Biochemist: The target is a bacterial multi-ubiquitin domain-containing protein: MSNEKSNRPELFIDNERYDWDKDTITGSELRELGSLPDDVEIYWKEPGNPDFPVENDTVVNLTQHPGPDRFSTQSVGSQAGA

The starting antibody Fv, with heavy (HC) and light (LC) chains each numbered sequentially, is: VH: QVQLVQSGAEVKKPGASVKVSCKASGYTFTDSAMHWVRQAPGQGLEWMGFILLSSGDTKYAQNFQDRVTMTRDTSISTAYMELSRLRSDDTAVYYCARQGVIPVNNGMDYWGQGTTVTVSS VL: DIVMSQSPSSLSASVGDRVTITCKSSQSFSQTPNYDRLVAWYQQKPGKSPKLLIYWVSNLESGVPDRFSGSGSGTDFTLTISSLQPEDFATYYCQQSVGSSTFGQGTKLEIK

Computed backbone of the complex, before any changes:
């Protein structure tokens, strides 16, 4: 395919695609990028593992895997599988 | 390769302020957060807060929020912690520590060597 | 603020012993998915900076010997050293990082 995403990382928040211009992203930056409400929890999705909570100071490297990193959100107090 | 080098020991009188520096190398400074943690003589580790190095946004522990200021200078890859209105019980070793990066880890994975601050009359 | 309570406060053991250190948080995260996974363990030797051993409850940091392991969920977490070595003489701290960060008060491990 001719649409090569060279070195710019891309990511998904709740299946919405975002471009990002740094190799890492924090939870705080994810909230700004996705215009997320203060009262949602952010999770990093790792295949084969439980979703990992992303705090404002949590740092994710977007370039260590092929393909985009995926994040999901949940309202505070919501629980999956609990 | 990742290295955090802190400023030298300080001796202060009660009521003064101290500003400790932490110069980072071996990684992209603005890609992470920096924590500050202190340890009084013979005591355990006490978290003081963090700064997000790209934005400058901070979060402070409740005990310190009226006396601590964390800043950074991205042009020289250096983080700072300033503690004002010093008391004798602020005598401690002050550490900077880098927030680890997922998926490698999610802990404080690199620490500075520590800066001893002595507050005595 | 979440309090992390470690036990024991100090411990003496022999080379080759299995050592277990426990850490209990004052707050349950059972209604908040995976927040109980935000637990780490650190080793500190006298005069040295702390060293990360374990993150996410049970993941071993690179370069840490595999005699160290972590486990736990909910409010109860453990660090285990399966066969104690002379270089393991140190103080050990647990840490939670939900919202803010809190360290346990430490466990001093002395080798007989």
């Amino acid at each position: 395919m001719s649409n090569e995403k060279s070195n710019r990382p891309e990511l998904f928040i709740d299946n919405e695609r975002y471009d990002w211009d740094k190799d890492t992203i924090t939870g705080s930056e994810l909230r700004e990028l996705g215009s997320l409400p203060d009262d949602v929890e952010i999770y990093w999705k790792e295949p084969g593992n439980p979703d990992f909570p992303v705090e404002n100071d949590t740092v994710v490297n977007l370039t260590q895997h092929p393909g985009p990193d995926r994040f999901s959100t949940q309202s505070v107090g919501s629980q999956a599988g609990a | 390769q990742v290295q955090l080098v802190q400023s030298g020991a300080e001796v202060k009188k009660p009521g003064a302020s101290v500003k400790v520096s932490c110069k980072a190398s071996g990684y992209t400074f603005t890609d992470s957060a920096m924590h500050w943690v202190r340890q009084a003589p013979g005591q355990g580790l006490e978290w003081m807060g963090f700064i997000l190095l790209s934005s400058g946004d901070t979060k402070y522990a409740q005990n310190f929020q009226d006396r601590v200021t964390m800043t950074r200078d991205t042009s020289i890859s250096t983080a700072y912690m300033e503690l004002s209105r010093l008391r004798s019980d602020d005598t401690a070793v002050y550490y900077c520590a880098r927030q680890g990066v997922i998926p490698v880890n999610n802990g404080m994975d690199y620490w500075g060597q520590g800066t001893t601050v002595t507050v005595s009359s | 603020d979440i309090v992390m309570s470690q036990s024991p406060s100090s411990l003496s053991a022999s080379v080759g012993d299995r050592v277990t250190i426990t850490c209990k948080s004052s707050q349950s995260f059972s209604q908040t998915p995976n927040y109980d996974r935000l637990v780490a363990w650190y080793q500190q030797k006298p005069g040295k900076s702390p060293k990360l051993l374990i993150y996410w409850v049970s993941n071993l940091e690179s370069g840490v010997p595999d005699r160290f392991s972590g486990s736990g969920s909910g409010t109860d977490f453990t660090l285990t050293i399966s066969s104690l070595q002379p270089e393991d003489f140190a103080t050990y701290y647990c840490q939670q990082s939900v919202g803010s960060s809190t360290f346990g008060q430490g466990t001093k491990l002395e080798i007989k």

Structural biologist: All the structures and changes in binding here are predictions, not measurements.

Biochemist: What does HC D31M do in CDR-H1?

Structural biologist: Computed binding goes down sharply. The aspartate rests against target T24 and hydrogen-bonds to it through both side chain and backbone. The variant cannot be placed reliably, but methionine would presumably give up the side-chain bond.

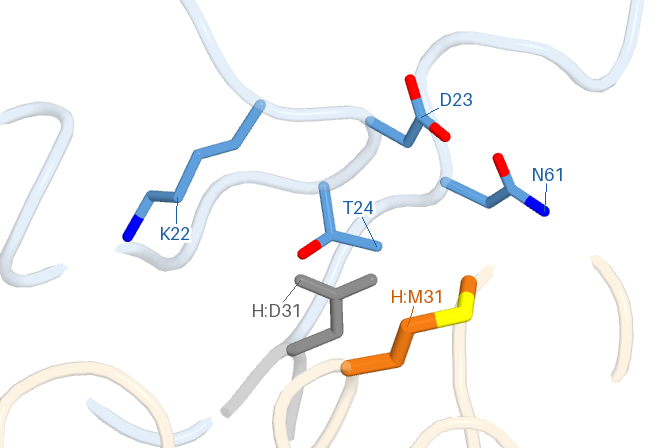
HC D31M near target K22, T24 and N61, with the old side chain gray, the new one orange and target residues blue. Only one of the repeated predictions is pictured each time, with dashes for its possible hydrogen bonds; some don't hold up in repeat predictions, and the text doesn't count them.

Biochemist: And LC L38V, in CDR-L1?

Structural biologist: It ranks far worse than the parent sequence. Leucine lies against target F52 and P53, a hydrophobic patch. There is no dependable structure for the variant, though valine, a carbon shorter, may fail to reach them.

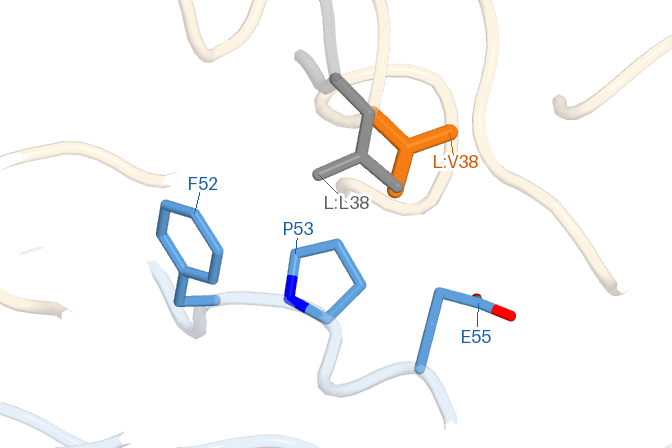
LC L38V beside target F52, P53 and E55.

Biochemist: What about LC L38A?

Structural biologist: That is also expected to be a much weaker binder. Its placement is uncertain, but a lone methyl group probably leaves target F52 and P53 uncovered where leucine shields them.

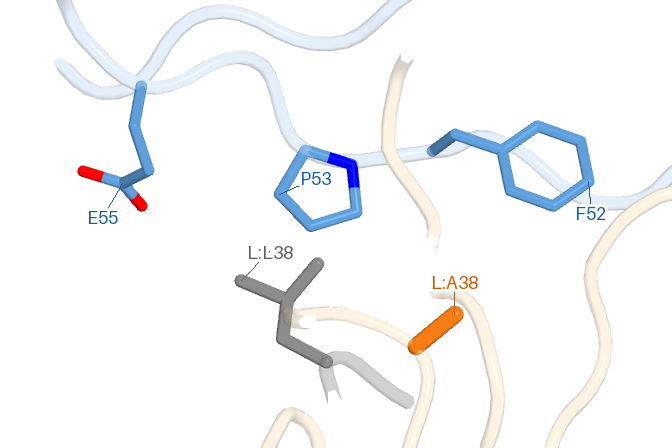
LC L38A with target F52, P53 and E55.

Biochemist: How does HC N106K fare in CDR-H3?

Structural biologist: It is far less likely to bind, by the model. Asparagine sits against the ring of target F52, while the lysine variant finds no settled position. A long, charged side chain may be hard to accommodate there.

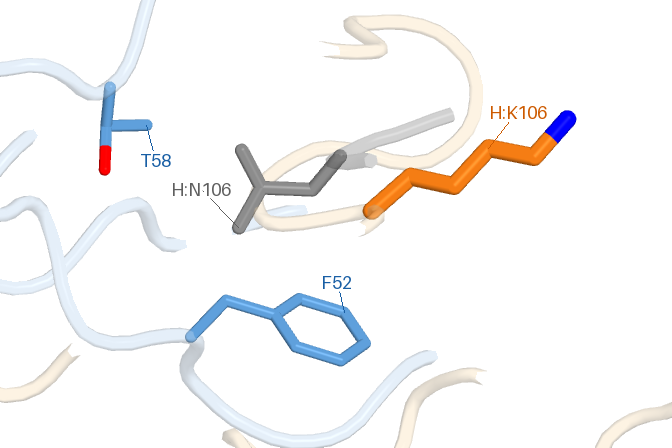
HC N106K near target F52 and T58.

Biochemist: What happens with HC L52S, in CDR-H2?

Structural biologist: Computed binding goes down. Leucine leans on target D57, and the small, polar serine probably fills that space less well, although its contacts cannot be assigned with confidence.

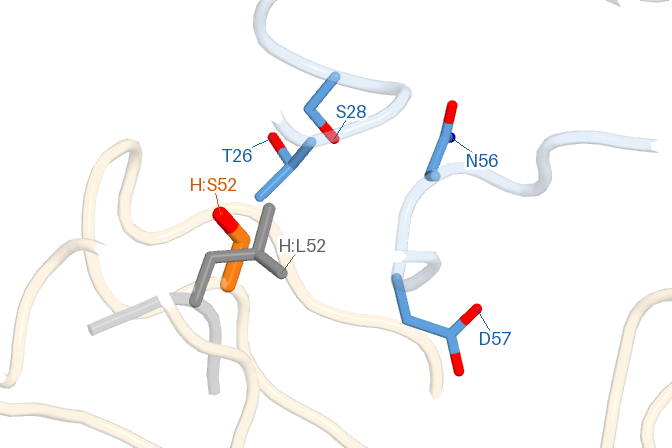
HC L52S among target T26, S28, N56 and D57.

Biochemist: And HC G100F together with HC V101F, in CDR-H3?

Structural biologist: The modelled interface deteriorates badly. The glycine only grazes target V59, while the valine lies along target V59, V60 and N61. No reliable complex emerges with the phenylalanines. Two rings may crowd that strand, but this variant cannot apportion the blame.

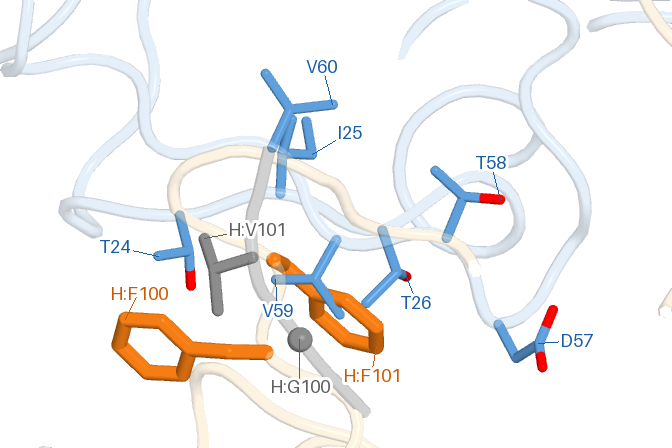
HC G100F and V101F, laid onto the parent sequence's pose, near target T24, T26, D57, V59 and V60.

Biochemist: What does HC G100L do alone?

Structural biologist: It ranks far worse. Glycine's faint contact with target V59 hardly explains that, and leucine's contacts are uncertain. The loop may need glycine's small size or backbone freedom.

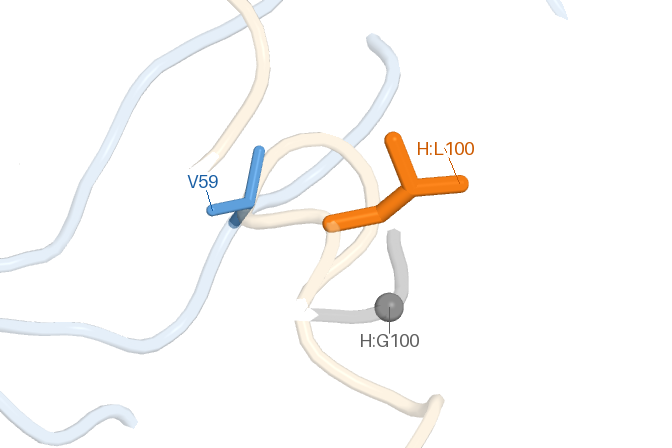
HC G100L, laid onto the parent sequence's pose, beside target V59.

Biochemist: How about LC P33W, in CDR-L1?

Structural biologist: Computed binding drops steeply. Proline just brushes target Y43, Q79 and A80, and the variant has no trustworthy placement, so contacts say little. Perhaps proline holds the loop's shape, or tryptophan is too bulky.

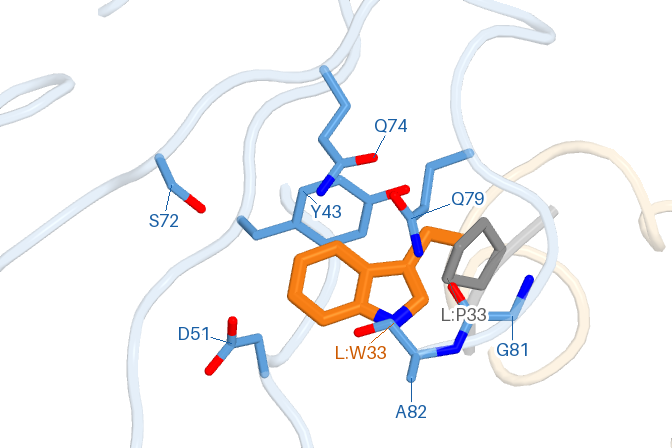
LC P33W near target Y43, D51, Q74 and Q79.

Biochemist: And LC R37M, in the same loop?

Structural biologist: It is expected to be a weaker binder. Arginine makes only glancing contact with target P50 and F52, and where methionine would sit is unresolved. The contacts leave this loss unexplained.

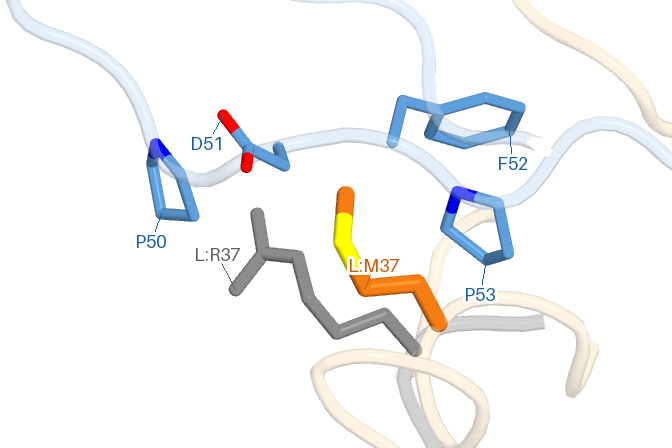
LC R37M alongside target P50, D51, F52 and P53.

Biochemist: What does LC L38F give?

Structural biologist: A variant much less likely to bind, by the model. Leucine's fit against target F52 and P53 gives way to an ill-defined complex. Since smaller side chains also lose, shape seems to matter as well as hydrophobicity.

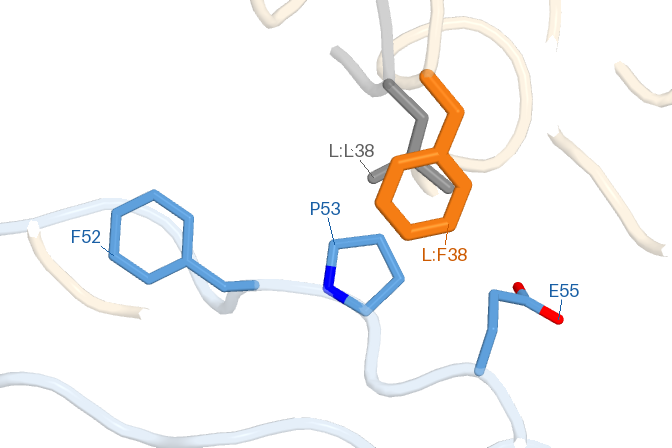
LC L38F next to target F52, P53 and E55.

Biochemist: What about HC S55N in CDR-H2 with HC I102L in CDR-H3?

Structural biologist: The modelled interface improves greatly, and both edits enter the parent sequence. Like isoleucine, HC L102 nestles against target W44, F52 and V60 and forms backbone-to-backbone hydrogen bonds with target V59 and N61, but it no longer packs against target T58. Neither residue at HC 55 holds a steady contact here. Elsewhere, HC S54 gains a hydrogen bond to target E29, and LC Y35 loses one to target E55. Leucine's branching may suit the hydrophobic pocket better, but neither edit is tested alone.

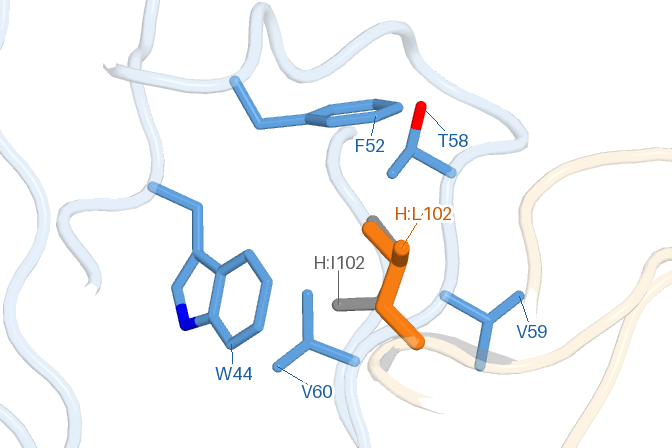
HC I102L among target W44, F52, T58, V59 and V60.

Biochemist: On that parent sequence, how do HC S54R and LC P33M fare together?

Structural biologist: They rank far worse. HC S54 hydrogen-bonds to target K22 and E29, and the backbone of LC P33 now bonds to target Y43. Neither replacement keeps a stable contact, and the binder shifts. HC H35 loses its hydrogen bond to target D57, HC Q99 its packing on that residue, and LC Y35 its packing on target Y43. Either edit could be responsible.

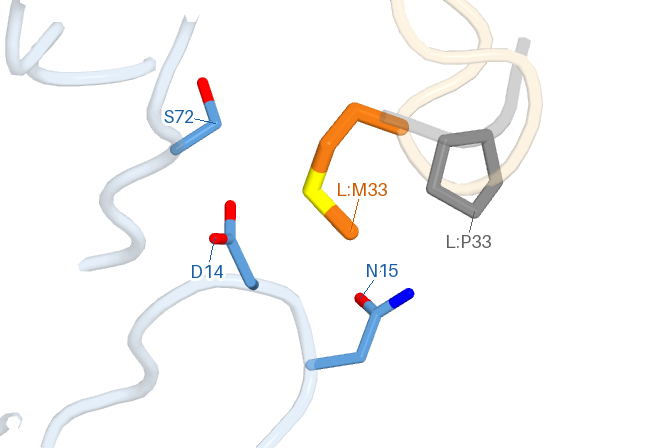
LC P33M near target D14, N15 and S72, with the old binder laid onto the new pose.

Biochemist: And LC L38Y?

Structural biologist: Computed binding falls a long way. Leucine contacts target F52, P53 and E55 in this parent sequence, whereas the tyrosine variant cannot be positioned with confidence. As with phenylalanine, the ring is probably too large.

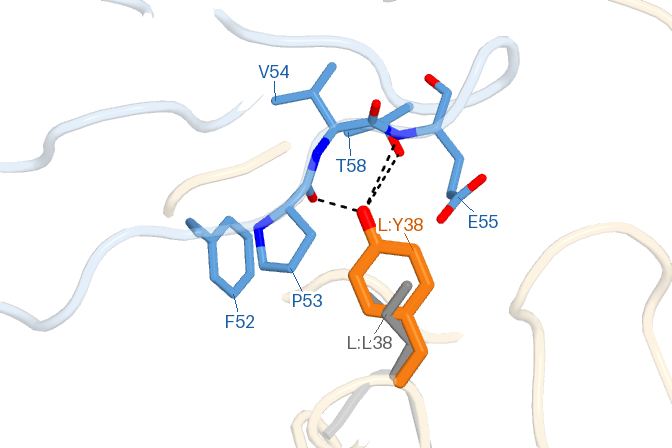
LC L38Y near target F52, P53, E55 and T58.

Biochemist: What does HC P103L do in CDR-H3?

Structural biologist: It is expected to be a far weaker binder. Proline sits against target W44 and Q64, and no clear arrangement emerges for leucine. Proline's rigid ring may help hold neighbouring HC L102 in its pocket.

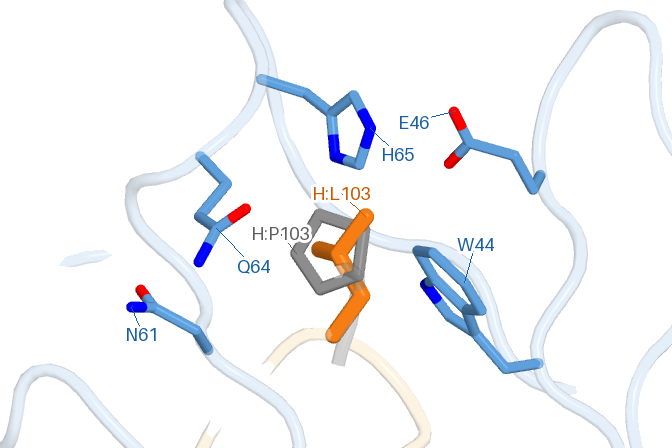
HC P103L with target W44, N61 and Q64.

Biochemist: How does HC L52H compare?

Structural biologist: The modelled interface deteriorates markedly. Here leucine only skims target T26, S28, N56 and D57. Histidine packs against target T26, and LC Y35 regains its hydrogen bond to target E55, but HC H35 loses its bond to target D57. A flat, polar ring may disturb the fit around that aspartate.

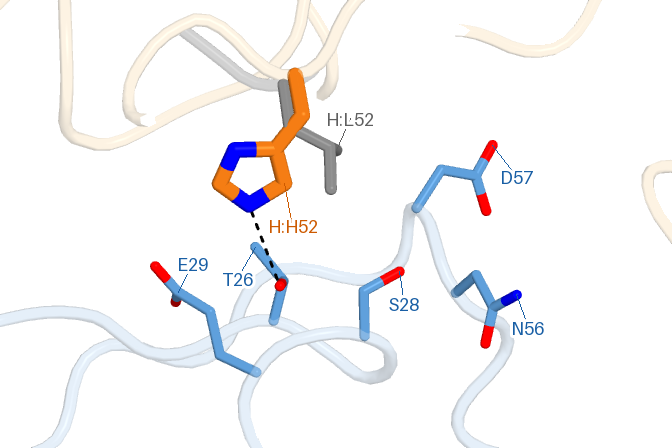
HC L52H beside target T26, S28, N56 and D57.

Biochemist: What about LC Y35R, in CDR-L1?

Structural biologist: Computed binding goes up, so the edit joins the parent sequence. Tyrosine lies against target E41, Y43 and P53. Arginine gives up target Y43, keeps the other contacts and forms salt bridges with target E41 and E55. Its long stem apparently preserves packing while its positive tip complements the acidic surface.

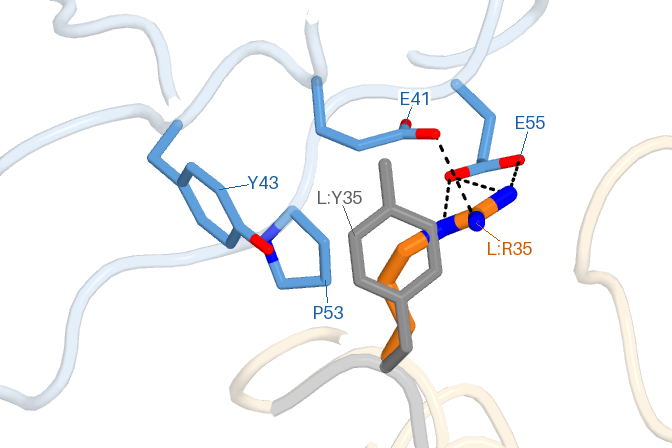
LC Y35R among target E41, Y43, P53 and E55.

Biochemist: And HC L52I?

Structural biologist: It is more likely to bind, by the model, and is carried forward. Leucine rests on target D57 in the current parent sequence, and isoleucine reaches target T26 and S28 as well. The backbone of HC T30 gains a hydrogen bond to target K22, HC N55 gains one to target S28, and HC F50 meets target N56. Given the losses with serine and histidine, this spot seems to favor aliphatic bulk, especially branched near the backbone.

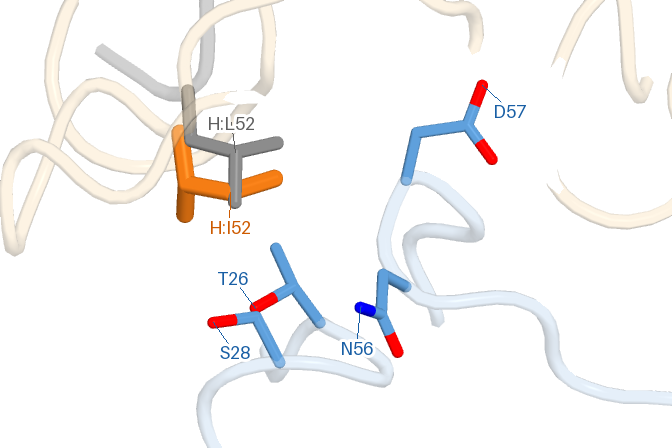
HC L52I with target T26, S28, N56 and D57.

Biochemist: What happens with HC N106H?

Structural biologist: It ranks about the same, so the parent sequence keeps asparagine. Histidine retains the contact with target F52 and adds packing and a hydrogen bond to target T58, which bring no evident gain. Being shorter than lysine and mostly neutral may be why it is tolerated.

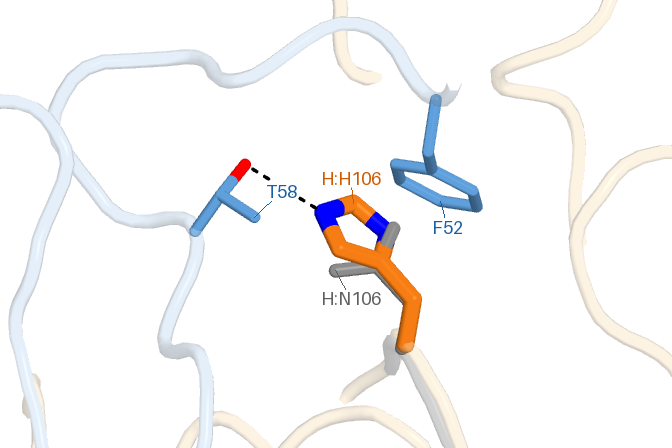
HC N106H beside target F52 and T58.

Biochemist: Which sequence ranks best overall?

Structural biologist: The one carrying HC L52I, S55N and I102L with LC Y35R. It ranks far better than the start and has a confidently predicted interface: VH: QVQLVQSGAEVKKPGASVKVSCKASGYTFTDSAMHWVRQAPGQGLEWMGFIILSNGDTKYAQNFQDRVTMTRDTSISTAYMELSRLRSDDTAVYYCARQGVLPVNNGMDYWGQGTTVTVSS VL: DIVMSQSPSSLSASVGDRVTITCKSSQSFSQTPNRDRLVAWYQQKPGKSPKLLIYWVSNLESGVPDRFSGSGSGTDFTLTISSLQPEDFATYYCQQSVGSSTFGQGTKLEIK

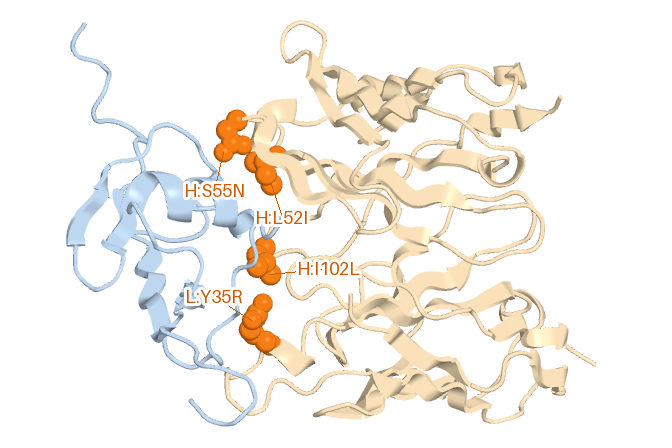
The whole final complex, with the target pale blue, the binder pale orange and side chains that differ from the start as orange spheres.

Biochemist: So what does this target want from a binder?

Structural biologist: The predictions favor closely fitted aliphatic side chains. That means leucine at LC 38 against target F52 and P53, and isoleucine at HC 52 against target T26, S28 and D57. Leucine at HC 102, favored together with asparagine at HC 55, fills the pocket of target W44, F52 and V60 while its backbone pairs with the target strand.

Around that core, they favor matched polar groups: arginine at LC 35 for target E41 and E55, aspartate at HC 31 for target T24, and asparagine or histidine at HC 106. The hydrogen bonds from HC H35 to target D57 and HC S54 to target E29 also look worth preserving, as do HC G100, HC P103, LC P33 and LC R37, which may support the loops.

They disfavor smaller or aromatic residues at LC 38, serine or histidine at HC 52, lysine at HC 106, and added bulk in place of that glycine and those prolines.